Side-chain replacements in an antibody Fv modelled against ThiS

The surface of interest on the bacterial sulfur carrier protein ThiS runs from a short strand through a loop into a helix, and mixes aliphatic side chains with glutamates and lysines. All structures and outcomes here are computed: a predictive model judges each interface, and nothing is assayed.

The target sequence is MKLTVNGEALEIEKSINVRELLVVAKADQPEYVTVQLNGEFVDHSGFDNTFVGDGDTVEFLYFMGGGAR

The starting Fv is VH: EVQLVESGGGLVQPGGSLRLSCAASGYTFSKYSMNWVRQAPGKGLEWMGWIDTDSGKTIYADSVKGRFTFSLDTSKSTAYLQMNSLRAEDTAVYYCAREGKLFSMEYWGQGTLVTVSS VL: DIQMTQSPSSLSASVGDRVTITCKASQNIFILLAWYQQKPGKAPKALIYSASTLQSGVPYRFSGSGSGTDFTLTISSLQPEDFATYYCQQSISFPDTFGQGTKVEIK

Predicted complex (target, then binder):
Amino acid sequence: MKLTVNGEALEIEKSINVRELLVVAKADQPEYVTVQLNGEFVDHSGFDNTFVGDGDTVEFLYFMGGGAR
Amino acid sequence: EVQLVESGGGLVQPGGSLRLSCAASGYTFSKYSMNWVRQAPGKGLEWMGWIDTDSGKTIYADSVKGRFTFSLDTSKSTAYLQMNSLRAEDTAVYYCAREGKLFSMEYWGQGTLVTVSS
Amino acid sequence: DIQMTQSPSSLSASVGDRVTITCKASQNIFILLAWYQQKPGKAPKALIYSASTLQSGVPYRFSGSGSGTDFTLTISSLQPEDFATYYCQQSISFPDTFGQGTKVEIK
Repeated sequence: MKLTVNGEALEIEKSINVRELLVVAKADQPEYVTVQLNGEFVDHSGFDNTFVGDGDTVEFLYFMGGGAR
Repeated sequence: EVQLVESGGGLVQPGGSLRLSCAASGYTFSKYSMNWVRQAPGKGLEWMGWIDTDSGKTIYADSVKGRFTFSLDTSKSTAYLQMNSLRAEDTAVYYCAREGKLFSMEYWGQGTLVTVSS
Repeated sequence: DIQMTQSPSSLSASVGDRVTITCKASQNIFILLAWYQQKPGKAPKALIYSASTLQSGVPYRFSGSGSGTDFTLTISSLQPEDFATYYCQQSISFPDTFGQGTKVEIK
């Protein structure tokens, strides 16, 4: 399968879930990351059971707490 | 105590057939896929293919595709390798190797020797 | 197919030496690289998965590093039981492929 992770192409033929994808892509602080799969948020409790497929787009997002001011 | 035990190796003539078994124990068989790997005498490791022990999906290396078939008996926690149209270059020690985390080969059997000779 | 190239093909070392073995992938495999140890007449033994994570029970003198295409296995202080052949293996795509092996021998 071919998918896009934060705009970078990843080609892998094996079944891979979101938690494994975070490791492969070396995501920073995976306990705090927010994941979108094709624009849909994936809850942390679903990381082990949510599998990615051919043509998927995955975004790792980090929401910062309020700014200075 | 994960354990994999290959059996069924032996001497066979070119063009012959042989079936290898990989008996697994110490874990839930369907939760981890199985690799088949061989090693010709004095040579390195060659991946021959993979079988998903849950779905039965198979992927074969080009060197064995069409001649080798993987199958399962889940009631016996056993994977099989059917080898047909054997050639001298198929002479090797044959291993099964259970998939671990991130598709690594975490546990290996002891191997079984197949010799293809006239 | 992804070619895995190990360097060196063999080396001689003394007990206590620091040993470094490299593995290069022909294309980006991210961190989907494993290391195996094989002694003569024995099955391979898993040492490392995900480039740097030690398998359970593997001594801490073994370490792995790298990502992308360039990977290293290091033995910090070689022990008598470490004389073996070492293989790297990529697992990102089928067919899985191994390096050609690095034989570590007694000097």

Antibody residues are marked HC (heavy chain) or LC (light chain) and numbered sequentially along each chain; unmarked residues belong to ThiS. Each step modifies the running best and is compared with it. Initially this is the starting Fv, which the model cannot place reliably on the target.

The first step combines HC S104V in CDR-H3 with LC I92Y in CDR-L3, neither original residue having dependable contacts. The variant scores below the start. Its placement also remains uncertain, so the contacts offer no explanation.

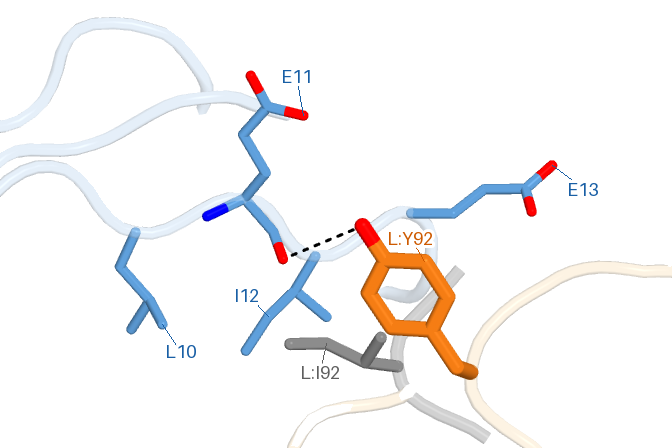
LC I92Y beside target L10, E11, I12 and E13, with the old side chain gray, the new one orange and target residues blue. Dashes in these pictures mark polar contacts in a single prediction; a bond that most other predictions lack is treated as absent in the text.

HC G100S + LC F94D adds a hydroxyl to CDR-H3 and exchanges a CDR-L3 ring for a carboxylate, again without known contacts. This is a poorer predicted binder, and no trustworthy pose emerges.

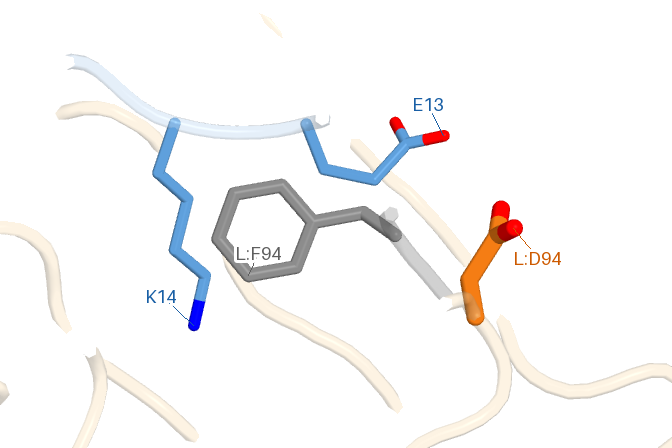
LC F94D near target E13 and K14.

Next, HC L102V + LC S93T + LC D96S alters residues with no established partners in both CDR3 loops. The design underperforms in silico. It too is unplaced, leaving the cause open.

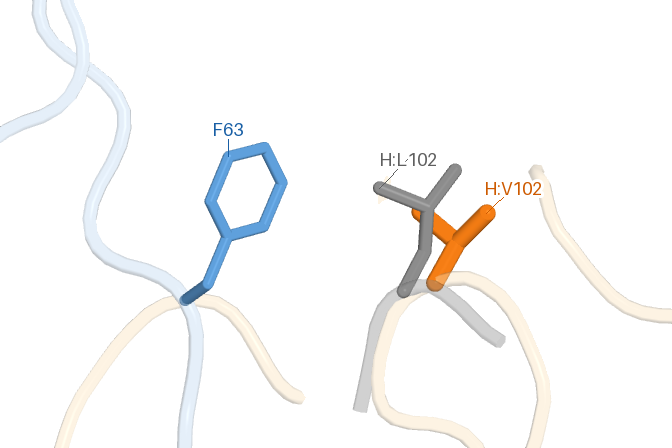
HC L102V near target F63, with the old binder overlaid on the new pose.

HC F103V + LC S93Y removes a ring from CDR-H3 and adds one to CDR-L3, where contacts are still undefined. The result is inferior by the score, with no reliable structure to show why.

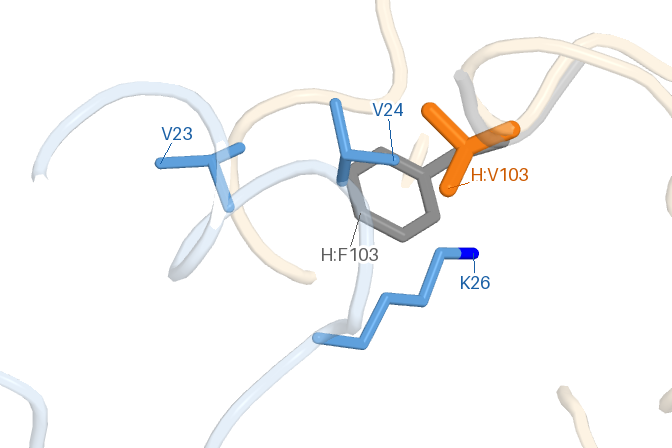
HC F103V near target V23, V24 and K26, with the old binder overlaid on the new pose.

LC I31T + LC I92V + LC F94N shrinks hydrophobic residues of unknown placement in CDR-L1 and CDR-L3. The variant scores about level with the start and is not retained. It does settle near the target's C-terminus: LC V92 rests on F63 and pairs its backbone with M64 and G65, which LC N94 grazes, while LC T31 brushes F41. A defined pose is evidently not sufficient for a gain.

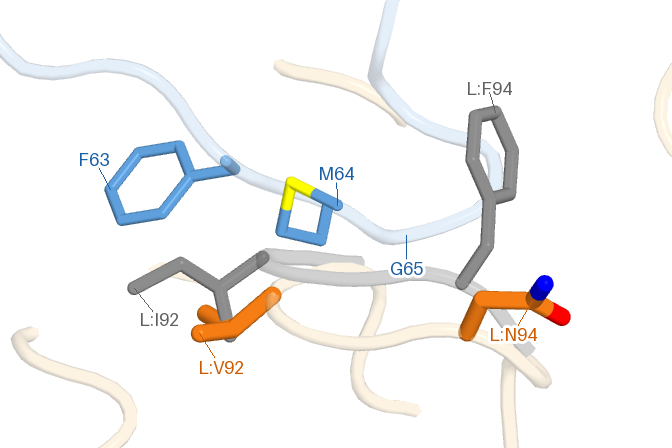
LC I92V + LC F94N near target F63, M64 and G65, with the old binder overlaid on the new pose.

HC F103W + LC I92K enlarges one unplaced side chain and gives another a positive charge. Predicted affinity is essentially unchanged. The pose stays unresolved, and the start remains the running best.

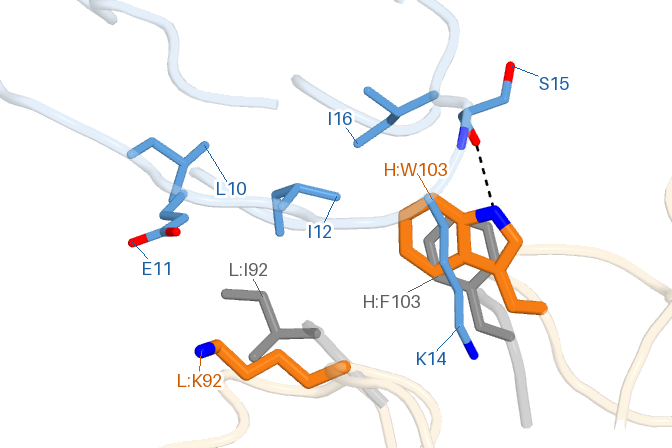
HC F103W + LC I92K along the target stretch from L10 to I16.

LC F30Y + LC I31V + LC I92Y introduces tyrosines into CDR-L1 and CDR-L3 and trims an isoleucine, all at positions lacking assigned contacts. The combination outperforms the start in silico and becomes the running best. LC Y30 now lies against L10 and V24, and LC V31 against V23. LC Y92 covers E11 and I12 and hydrogen-bonds to the E11 backbone. Tyrosine plausibly suits a strand edge, offering a ring for packing and a hydroxyl for exposed peptide groups. Yet LC I92Y also appeared in the first step without a gain, so the credit belongs to the set.

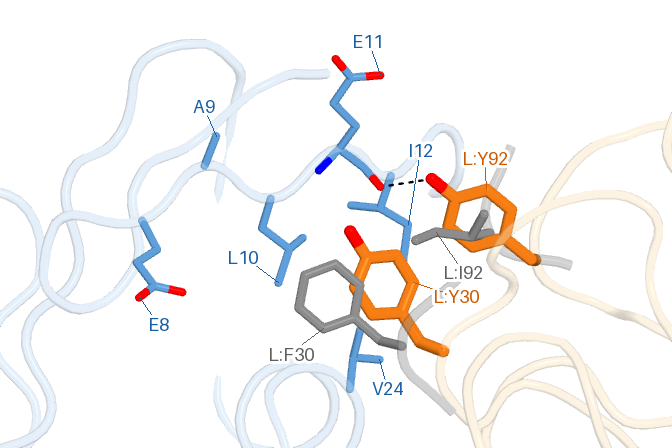
LC F30Y + LC I92Y beside target E8 to I12 and V24.

In LC S93R + LC F94W, the serine being replaced only skims E13 and K14, while the phenylalanine leans on K14 and bonds through its backbone to E13. The pair is expected to enhance affinity and is carried forward. LC R93 forms a salt bridge with E11 and lies along E13; LC W94 keeps the backbone bond and spreads over both E13 and K14. Charge complementarity and a broader ring probably help, although their shares cannot be separated.

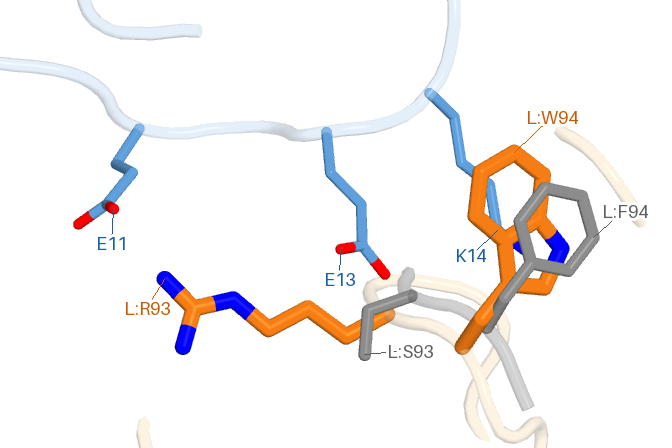
LC S93R + LC F94W with target E11, E13 and K14.

LC V31F + LC T53Y + LC W94D replaces the valine touching V23 and K26, a CDR-L2 threonine with no persistent partner, and the tryptophan over E13 and K14. The variant scores far below the running best. The model can no longer place it. Phenylalanine may crowd the helix, and aspartate gives up ring packing while bringing negative charge near E13.

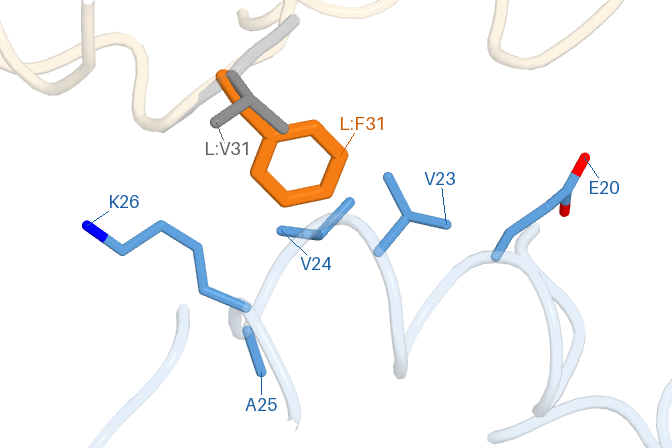
LC V31F near target E20 and V23 to K26, with the variant overlaid on the earlier pose.

HC F103I + LC S50T + LC Y92F changes the ring resting on K14 and I16, a serine at the fringe of V23, and the tyrosine bonded to the E11 backbone. This is a much poorer predicted binder, without a dependable pose. Loss of the tyrosine hydroxyl is one candidate cause, and loss of the flat heavy-chain ring another.

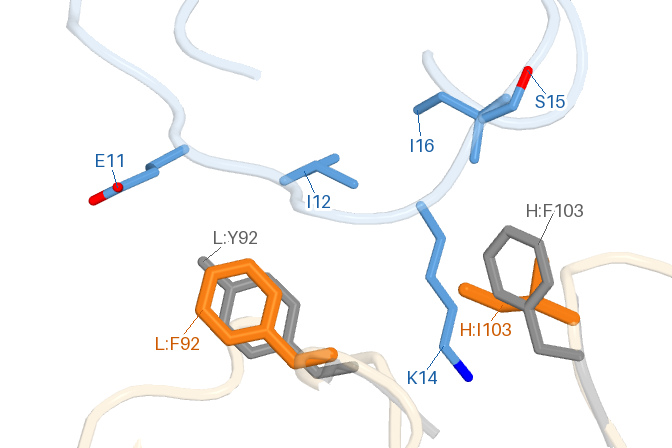
HC F103I + LC Y92F near target E11, I12 and K14 to I16.

HC L102Q + LC Y92F removes the same hydroxyl while making the leucine against E20 polar. The design underperforms badly in silico, and its placement becomes uncertain. The shared replacement strengthens the case for the hydrogen bond to E11, though it is never tested alone and glutamine may also pack less well.

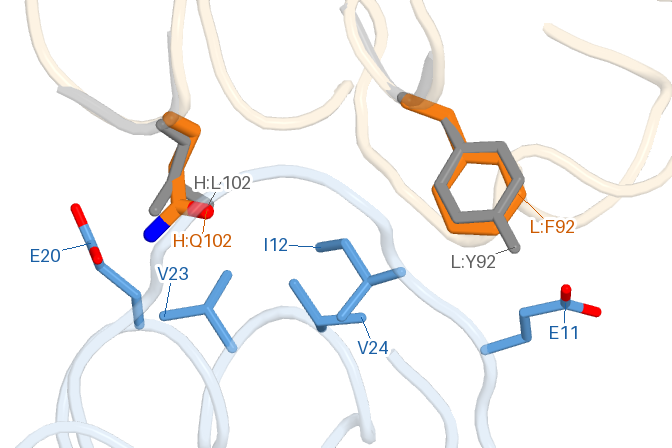
HC L102Q + LC Y92F near target E11, I12, E20, V23 and V24, with the variant overlaid on the earlier pose.

HC F103L + LC Y30L + LC S50E substitutes leucines for the rings on K14 and I16 and on L10 and V24, and puts an acid where serine grazes V23. It is markedly inferior by the score. No reliable pose survives, perhaps because leucine covers less surface, or because a carboxylate is unwelcome beside the hydrophobic valine.

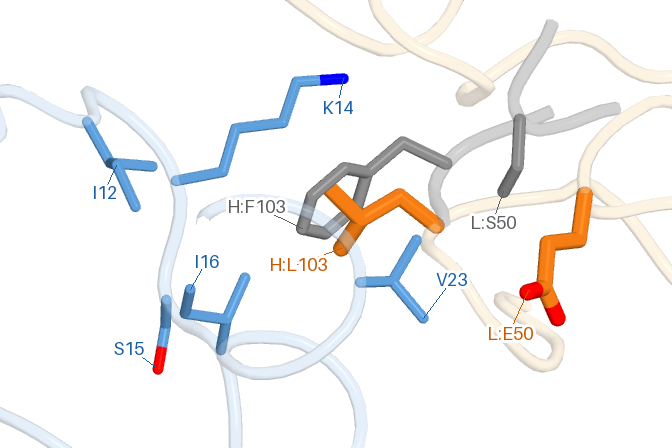
HC F103L + LC S50E near target I12, K14 to I16 and V23.

HC S104V + LC S91G changes a serine with no lasting target contact and another whose backbone bonds to K14. The variant is a better predicted binder and becomes the running best. HC V104 still has no steady partner and LC G91 retains the bond, but HC L102 gains a backbone hydrogen bond to E20 and HC F103 now reaches I12. The benefit thus seems indirect, possibly a reseating of the loops. HC S104V accompanied a loss in the first step, so any contribution it makes probably depends on its surroundings.

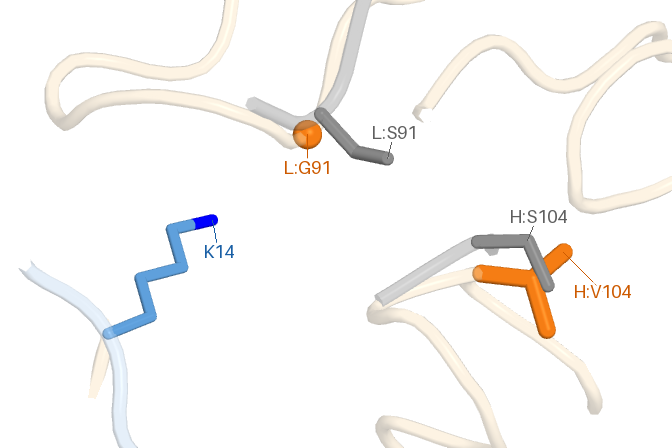
HC S104V + LC S91G with target K14.

LC G91E + LC R93A acts on the glycine bonded to K14 and the arginine that pairs with E11 and lies along E13. It is expected to reduce affinity sharply. The complex loses definition, plausibly because the salt bridge disappears and a bulky acid enters a loop that faces glutamates.

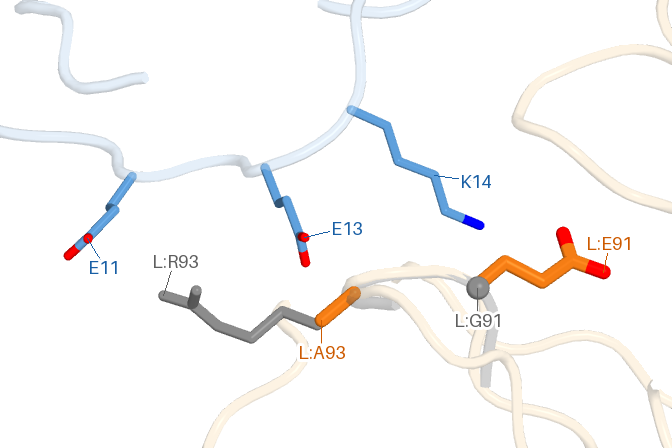
LC G91E + LC R93A with target E11, E13 and K14.

HC F103W + LC R93P enlarges the ring on I12, K14 and I16 and replaces that same arginine. The variant scores well below the running best, by a wide margin, and cannot be placed with confidence. Proline removes the charge and constrains the backbone. Tryptophan may also fit poorly; its earlier appearance in a neutral step, without a defined interface, says little about this site.

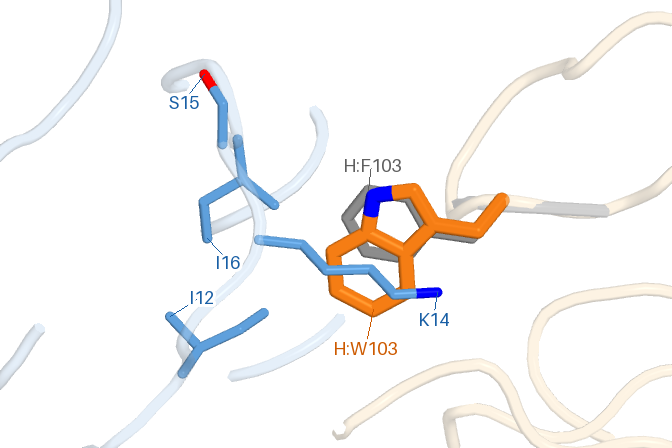
HC F103W near target I12 and K14 to I16, with the variant overlaid on the earlier pose.

The best design overall carries HC S104V + LC F30Y + LC I31V + LC S91G + LC I92Y + LC S93R + LC F94W. It is a far better predicted binder than the start, with a confidently modelled interface.

Its sequence is VH: EVQLVESGGGLVQPGGSLRLSCAASGYTFSKYSMNWVRQAPGKGLEWMGWIDTDSGKTIYADSVKGRFTFSLDTSKSTAYLQMNSLRAEDTAVYYCAREGKLFVMEYWGQGTLVTVSS VL: DIQMTQSPSSLSASVGDRVTITCKASQNIYVLLAWYQQKPGKAPKALIYSASTLQSGVPYRFSGSGSGTDFTLTISSLQPEDFATYYCQQGYRWPDTFGQGTKVEIK

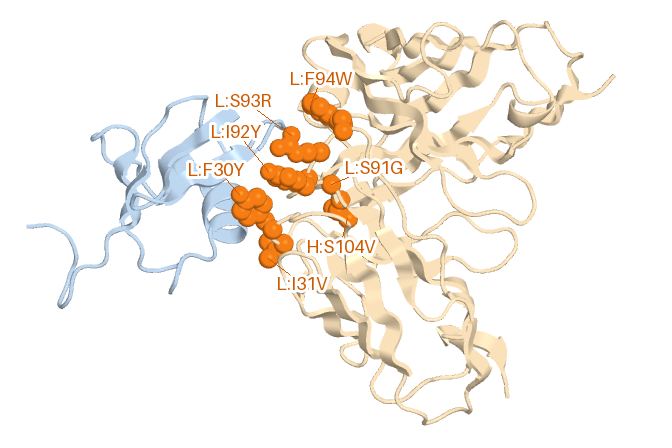
The final complex, with ThiS pale blue, the Fv pale orange and side chains that differ from the start as orange spheres.

The predictions favor a binder whose CDR-L3 follows the target from E11 to K14: glycine at LC 91, tyrosine at LC 92 to reach the E11 backbone, arginine at LC 93 for the E11 carboxylate, and tryptophan at LC 94 across E13 and K14, with LC D96 pairing with K14. Around this core, they favor aromatic rings at LC 30, over L10 and V24, and at HC 103, over I12, K14 and I16. The helix takes aliphatic side chains, namely LC V31 on V23, LC L32 on V24 and HC L102 on E20 and V23, while framework LC S67 hydrogen-bonds to K26.

The modelled outcomes argue against removing the LC Y92 hydroxyl or LC R93 charge, replacing HC F103 or LC Y30, enlarging LC V31, making HC L102 polar, or placing acids at LC 50, 91 or 94. Because every step combines replacements, these preferences are inferences from groups of changes.